# Side-chain replacements in a minibinder against a PNKP phosphatase domain protein

The target, a polynucleotide kinase PNKP phosphatase domain-containing protein from Sutterellaceae, is modelled with this sequence: MIRRKPQAIIFDLDGTLCDCEHRVHFMRERPKRREEFHSACVFDKVVPACKALIDMAEEKGIKVILLSARPARFKPQTEEWLTKNKIHYDQLILSHYPELSDPDYKLKMYRELIEPFTEVLFTVDDRDSVVQMWRDNAITCLDIAGNHFS

The starting minibinder has this sequence: MATFRVRRAKRKGGPDYLDIQAILDGRLIDVQNLPASTPMMPDDELIDEEIYTTEEARELLRR

Predicted complex (target, then binder):
Amino acid sequence: MIRRKPQAIIFDLDGTLCDCEHRVHFMRERPKRREEFHSACVFDKVVPACKALIDMAEEKGIKVILLSARPARFKPQTEEWLTKNKIHYDQLILSHYPELSDPDYKLKMYRELIEPFTEVLFTVDDRDSVVQMWRDNAITCLDIAGNHFS
Amino acid sequence: MATFRVRRAKRKGGPDYLDIQAILDGRLIDVQNLPASTPMMPDDELIDEEIYTTEEARELLRR
């Protein structure tokens, strides 16, 4: 018989699952060193709360979708990091849309590629604009960062 | 609107499986592991390939 859509949780990478503090200095430089910032993701530490949530989701058969504005050309570095840190995931979506803001990009990926196939229970993200975008679309978002100054 | 390149493939010693990739705005979106999709390996046999609408892909994956 017809099965219900599988349930999923969406996790952001930079600033959420991936602790990128060691590489933020590249983005503070002028001109910004964007390529070095992204390629250094292989050295990120894992955010323990996010790893714990992912492990619990896997144990319950809830799909883990990694959705990031990180440019898609950094997929090899991203996969290397995920493998090294033993991160379970069912989908990895990186950005082919450098022209879109993070919230517009993520909503587009959600509407086109995730929502038709998956019931999203909640998202985990750290960026205020993205957190607000999820909430404006009636999707529960757990704000991992908490208190960003805007 | 997204469409989906659906390839039916055969892995040696195994049953047929589907490799499904998204196409959006003329871009092949590197979307790993859509539900019920298995990435095709270079040595696997391609049986056929079609472009599906989102609803066709959703209906296909409901099975």

The site combines a hydrophobic patch (target Ile93, Leu113, Pro116 and Phe117), a strand running through Gln91 and Leu92, and a loop bearing His96, Tyr97 and Glu99. Nearby target helices supply the charged Lys75, Glu79, Lys108 and Glu112. The binder meets this surface with three strands, their loops and a helix. It is 63 residues long, so higher numbers always belong to the target, and low-numbered target residues are identified as such.

Every structure and every effect on binding described here is predicted by computation, not measured. Each mutant is made from, and compared with, the best design so far, called the incumbent.

## 1. M1H, F4D and R58H

With M1H, F4D and R58H, predicted affinity falls sharply, and the starting design remains the incumbent. There, Phe4 lies against target Leu113 and Phe117, while Arg58 rests on Phe117 and hydrogen-bonds to the Pro116 backbone. The mutant cannot be placed reliably, so its contacts are unknown. A carboxylate facing the hydrophobic patch is a plausible cause, although the replacements are not separated.

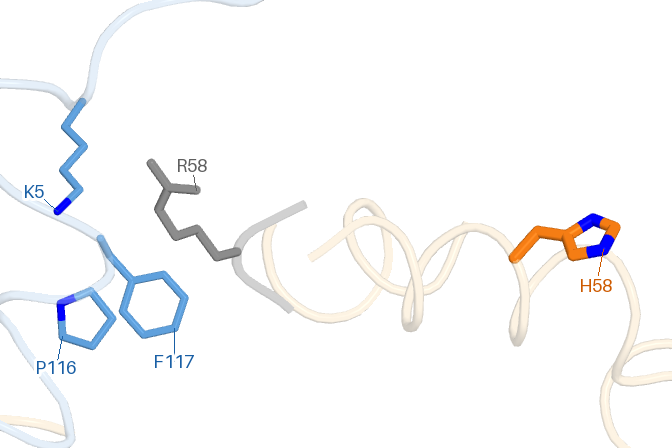
R58H near target Lys5, Pro116 and Phe117, with the mutant laid onto the incumbent's pose, the old side chain gray, the new one orange and target residues blue. The close-ups each come from a single predicted structure, whose polar contacts are dashed; the description keeps to bonds found in a majority of the models.

## 2. D30W and Q32N

Computed binding holds about level with D30W and Q32N, and neither is kept. Trp30 leans on target Lys75, where Asp30 makes a salt bridge. The hydrogen bond from Gln32 to Glu79 gives way to one from the shorter Asn32 to the Leu92 backbone. The new interactions may roughly repay the lost ones.

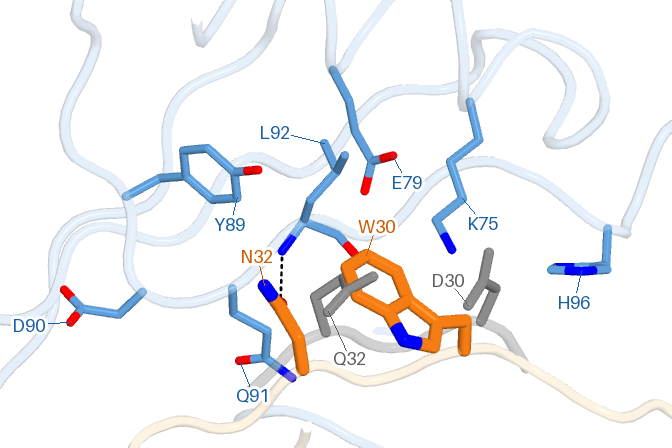
Q32N and D30W with target Lys75, Glu79 and Leu92.

## 3. I29V, V31F and R58A

The combination of I29V, V31F and R58A leaves predicted affinity essentially unchanged, so the incumbent stays. Val29 still meets target His96 and Leu113, while Phe31 reaches Leu113 and Phe117 instead of Ile93. Ala58 touches Phe117 but cannot supply arginine's hydrogen bond to Pro116. Positions 29 and 31 thus appear to tolerate some change in size while they remain hydrophobic.

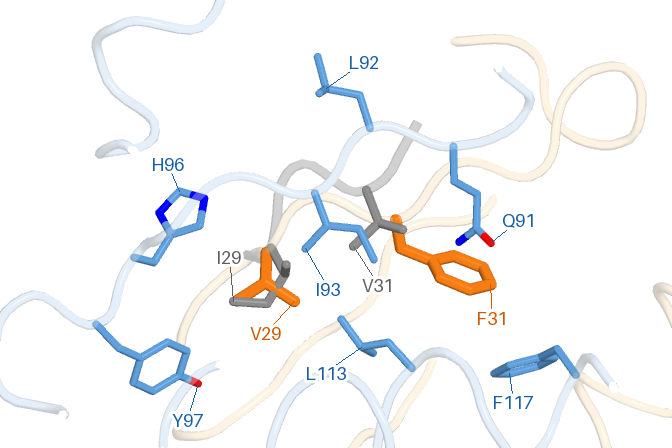
I29V and V31F with target Ile93, His96, Leu113 and Phe117.

## 4. P35Q, A57P and R58K

Under P35Q, A57P and R58K, computed binding goes down steeply, and the mutant is discarded. In the incumbent, Ala57 and Arg58 sit against target Phe117, whereas Pro35 only grazes Gln91. No dependable complex emerges for the mutant. Proline lacks the amide hydrogen that a helix uses, so Pro57 may distort the segment covering Phe117.

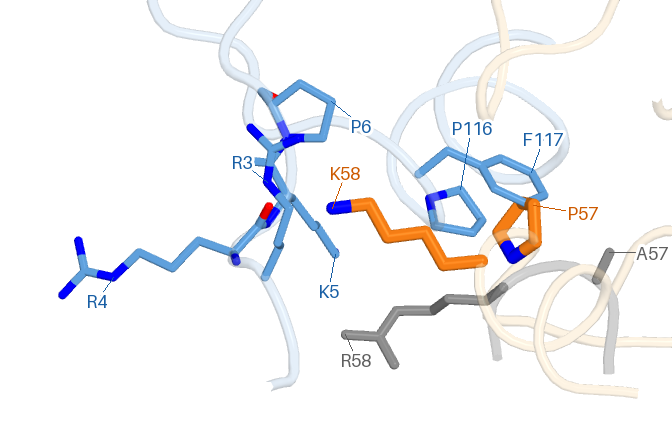
R58K and A57P, superposed on the incumbent's pose, near target Pro116 and Phe117.

## 5. F4V, I29V and R62P

This mutant carries F4V, I29V and R62P; predicted affinity falls, and the incumbent stands. Val4 loses the contacts that phenylalanine makes with target Leu113 and Phe117, Val29 keeps Leu113 but not His96, and Pro62 makes no lasting contact. The binder also shifts on the target. Since I29V is tolerated in mutant 3, the missing ring or the proline in the helix is a likelier cause.

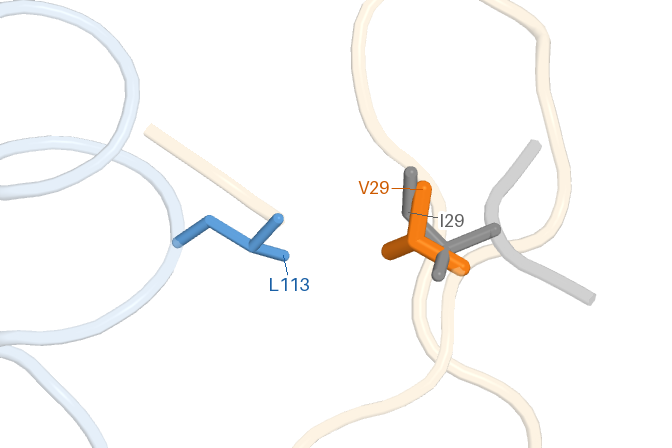
I29V beside target Leu113, with the old binder laid onto the new pose.

## 6. Q32I and R58E

With Q32I and R58E, predicted affinity rises, and the mutant becomes the incumbent. Ile32 exchanges glutamine's hydrogen bond to target Glu79 for packing against Asp90 and Gln91. Glu58 stays on Phe117 without bonding to Pro116, and the Leu28 backbone gains a hydrogen bond to His96. Branched isoleucine favors strands and may help seat this one, though neither replacement is tested alone.

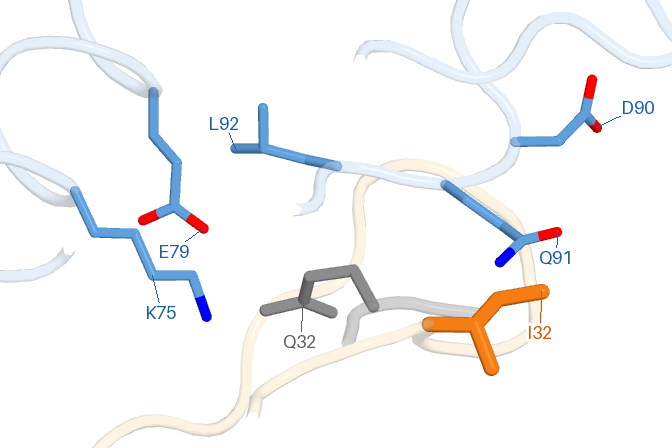
Q32I with target Glu79, Asp90 and Gln91.

## 7. F4W, L34E and E58R

After F4W, L34E and E58R, computed binding goes up, and all three are carried forward. Trp4 offers target Leu113 and Phe117 a larger ring than phenylalanine does, and the restored Arg58 recovers its hydrogen bond to the Pro116 backbone. Position 34 has no consistent contact before or after. Elsewhere, Val31 gains contact with Ile93 and Ala36 with Asp90. Fuller coverage of the hydrophobic patch and the recovered bond could both contribute.

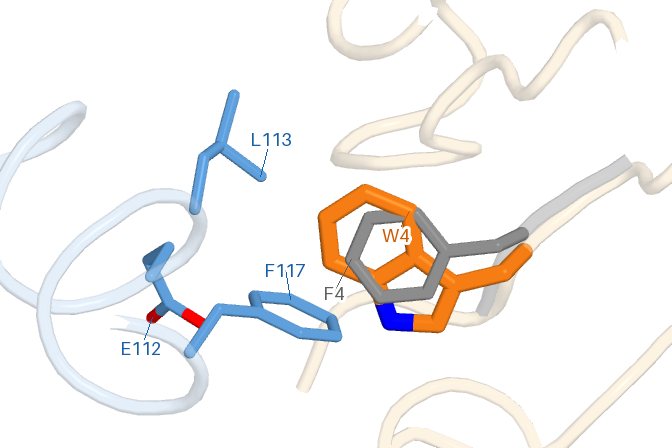
F4W with target Glu112, Leu113 and Phe117.

## 8. A22D, D25T and P39R

Introducing A22D, D25T and P39R makes predicted affinity fall far below the incumbent's. The mutant has no trustworthy bound arrangement, so only the old contacts offer clues. Ala22 faces target Leu113, a poor neighbor for a charge. Asp25 hydrogen-bonds to Tyr97 and forms a salt bridge with Lys108, which threonine cannot reproduce. Pro39 merely brushes Glu79, although its rigidity might matter to the binder's loop.

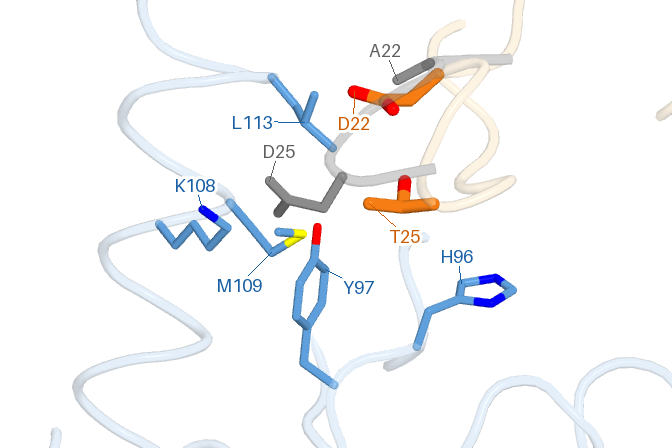
D25T and A22D, overlaid on the incumbent's pose, with target Tyr97, Lys108 and Leu113.

## 9. L28N, V31N and P39S

For L28N, V31N and P39S, computed binding goes down markedly, and none is retained. Asn28 loses the backbone hydrogen bond to target His96. Asn31 gives up both valine's packing on Ile93 and its backbone bond to Gln91, while Ser39 has no stable partner. Asparagine is polar and a poor strand former, so two of them may loosen the binder's third strand.

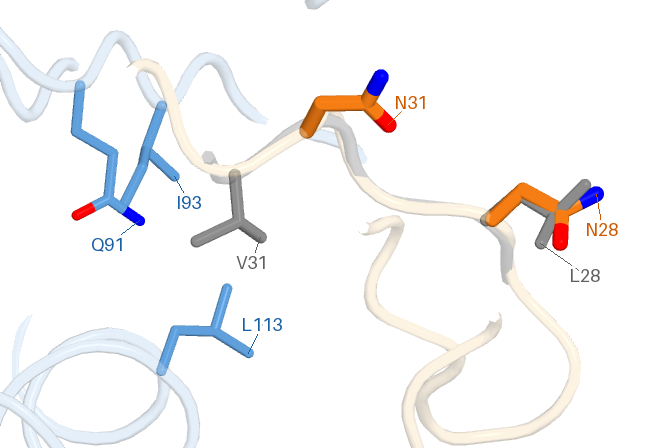
V31N and L28N with target Gln91, Ile93 and Leu113.

## 10. D30Y, P39Y and L61W

With D30Y, P39Y and L61W, predicted affinity falls heavily, leaving the incumbent in place. Tyr30 abandons the salt bridge to target Lys75 and lies on Ile93 and Leu113, which lose their respective contacts with Val31 and Ala22. Trp61 remains on Phe117 and adds a backbone hydrogen bond to target Arg3; Tyr39 finds no regular partner. The ring at position 30 may displace existing packing instead of adding to it.

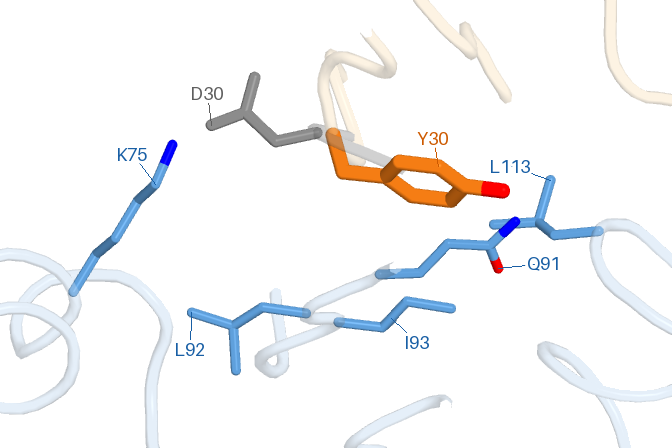
D30Y with target Lys75, Ile93 and Leu113.

## 11. W4R and T54P

The pair W4R and T54P sends computed binding far down and is rejected. In the incumbent, Trp4 covers target Leu113 and Phe117, and Thr54 touches Pro116. The mutant's position on the target is uncertain. As in mutant 1, a charge at position 4 probably suits the hydrophobic patch badly, but a proline in the helix could also account for the loss.

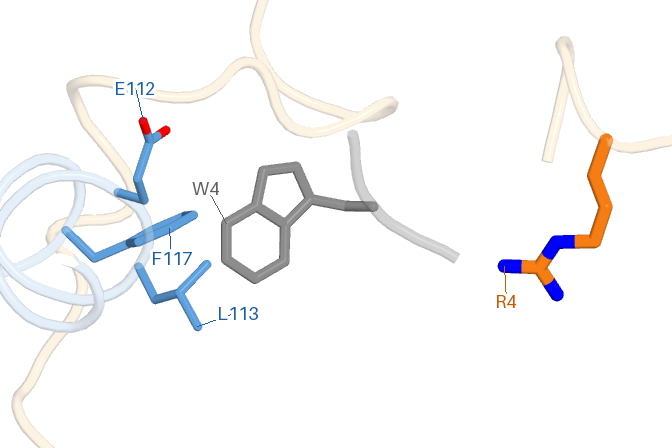
W4R, placed on the incumbent's pose, beside target Glu112, Leu113 and Phe117.

## 12. I29S, A36L and R58Y

When I29S, A36L and R58Y are combined, predicted affinity falls sharply, and the incumbent is kept. Ile29 lies among target His96, Met109 and Leu113, none of which the small, polar Ser29 holds. Leu36 loses alanine's contact with Asp90, and Tyr58 meets target Lys5 and Phe117 without bonding to Pro116. Arg27 also loses its His96 bond and Tyr97 contact, suggesting that a hydrophobic residue at position 29 supports its neighbors.

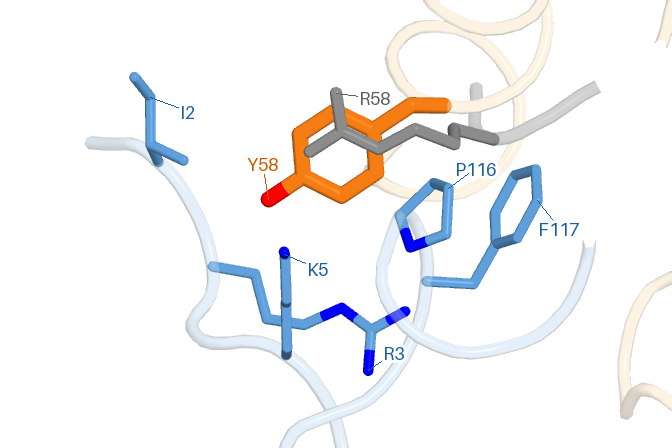
R58Y with target Lys5, Pro116 and Phe117.

## 13. R27K and I32V

With R27K and I32V, computed binding goes down, so both are dropped. Lys27 preserves the hydrogen bond to the target's His96 backbone and the contact with Tyr97, but lacks arginine's salt bridge to Glu99. Val32 still touches Gln91, although Ala36 parts from Asp90. Arginine's longer reach may matter here, as may the extra carbon of isoleucine.

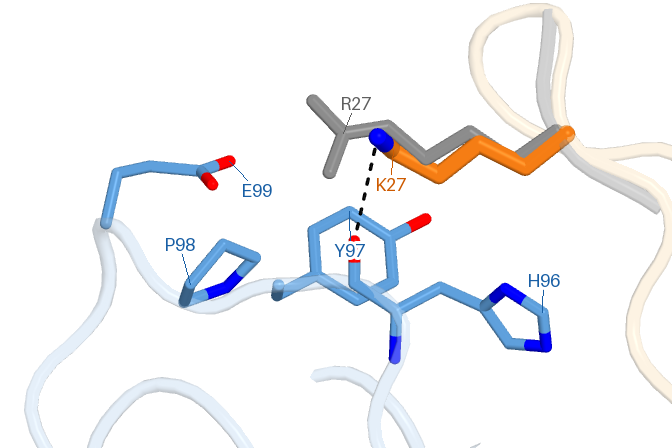
R27K with target His96, Tyr97 and Glu99.

## 14. D19A, A36P and A57L

For D19A, A36P and A57L, predicted affinity rises, giving a new incumbent. Pro36 keeps alanine's contact with target Asp90 and adds His88, while neighboring Ser37 comes against Tyr89. Leu57 presents a larger hydrophobic side chain to Phe117, and position 19 makes no persistent contact in either form. Proline may steady the loop while leucine improves packing, but their shares cannot be separated.

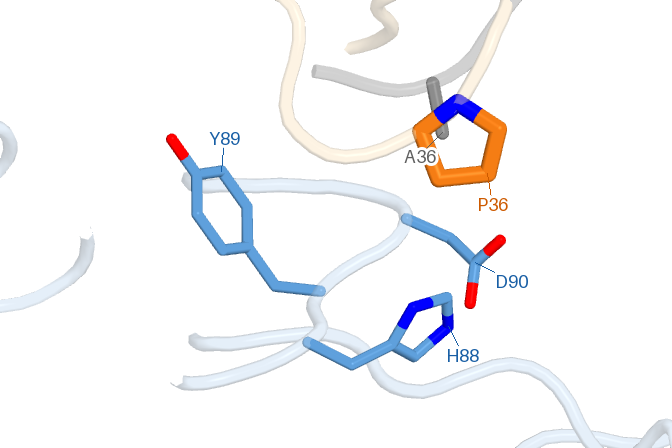
A36P with target His88, Tyr89 and Asp90.

## 15. V31H and T54M

Under V31H and T54M, computed binding goes down greatly, and the incumbent remains. His31 makes a main-chain hydrogen bond with target Leu92 but loses valine's packing on Ile93. Met54 touches Pro116 and Phe117, as threonine does. Suspicion therefore falls on position 31, where phenylalanine is tolerated but the more polar asparagine and histidine both accompany large losses.

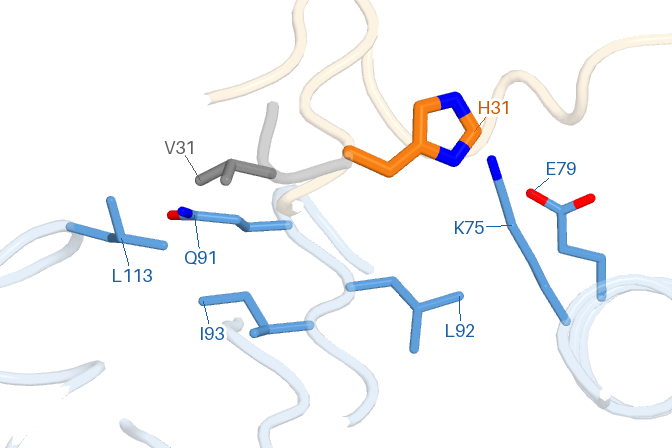
V31H with target Gln91, Leu92 and Ile93.

## 16. D30Y, P36R and L57I

Here D30Y joins P36R and L57I; predicted affinity falls, and the mutant is set aside. Tyr30 again leaves target Lys75 for a position on Ile93 and Leu113, and Val31 and Ala22 again lose those partners. Arg36 trades proline's packing on His88 and Asp90 for a hydrogen bond to the Tyr89 backbone, while Ile57 stays on Phe117. The echo of mutant 10 supports the inference that Tyr30 competes with other binder residues.

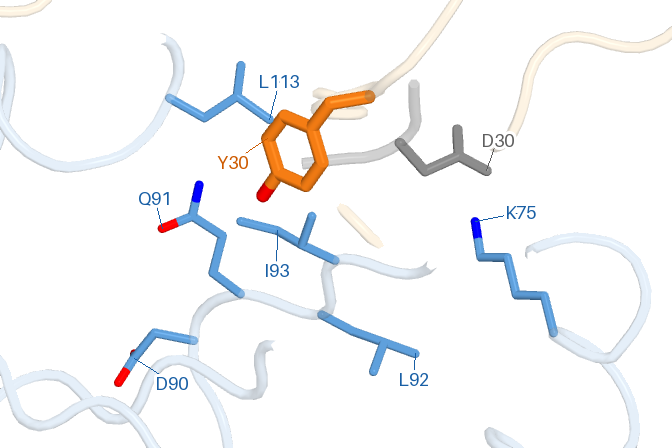
D30Y with target Lys75, Gln91, Ile93 and Leu113.

## 17. R27V, L28I and I29T

The adjacent replacements R27V, L28I and I29T drive computed binding steeply down and are not adopted. Val27 touches target His96 but loses arginine's hydrogen bond, Tyr97 contact and Glu99 salt bridge. Ile28 no longer bonds to His96, Thr29 scarcely reaches Leu113, and the binder moves. All three new residues favor strands, so lost side-chain reach and chemistry seem the likelier explanation.

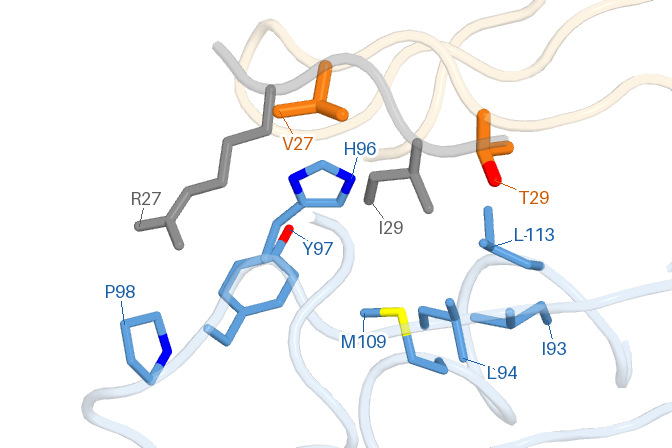
I29T and R27V with target His96, Tyr97 and Leu113.

## 18. R27Y, D30Q and R58K

With R27Y, D30Q and R58K, predicted affinity falls, and the incumbent is unchanged. Tyr27 lies against target His96 and Tyr97 without arginine's hydrogen bond or salt bridge. Gln30 loses the pairing with Lys75, and Lys58 keeps Phe117 but not the bond to Pro116. The remaining packing apparently cannot make up for these combined polar losses.

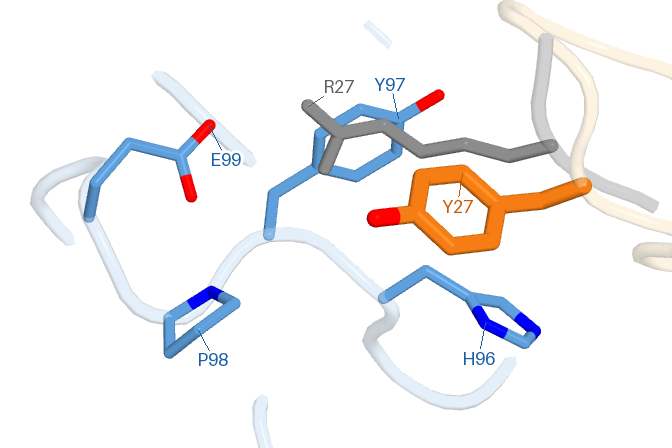
R27Y with target His96, Tyr97 and Glu99.

## The resulting design and what the target favors

The best design overall is mutant 14: MATWRVRRAKRKGGPDYLAIQAILDGRLIDVINEPPSTPMMPDDELIDEEIYTTEELRELLRR

It differs from the start by F4W, D19A, Q32I, L34E, A36P and A57L. Its predicted affinity is much higher, and its interface is modelled with confidence.

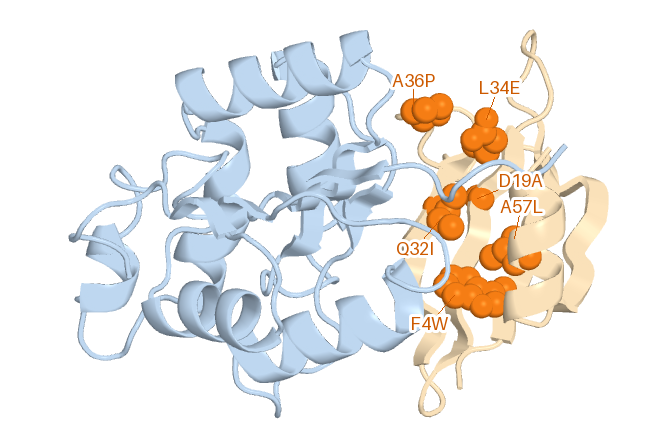
The final complex, with the target pale blue, the binder pale orange and side chains that differ from the start as orange spheres.

Because every mutant combines replacements, preferences at single positions remain inferences. The predictions favor hydrophobic cover over target Ile93, Leu113 and Phe117: a large aromatic at binder position 4, nonpolar residues at 29 and 31, alanine at 22, and leucines at 57 and 61. Around that core they favor Asp25 paired with Lys108, and Arg27 spanning His96, Tyr97 and Glu99. Ile32 and Pro36 extend the packing along the target from Gln91 to His88. Asp30 and Arg58 make suitable polar contacts, although each can be replaced without net loss in some combinations.

The predictions disfavor charges at binder positions 4 and 22, a small side chain at 4, polar residues at 29 and 31, tyrosine at 30, and the loss of Arg27. Proline appears to suit the loop at position 36, but every mutant that puts it into the helix has lower predicted affinity.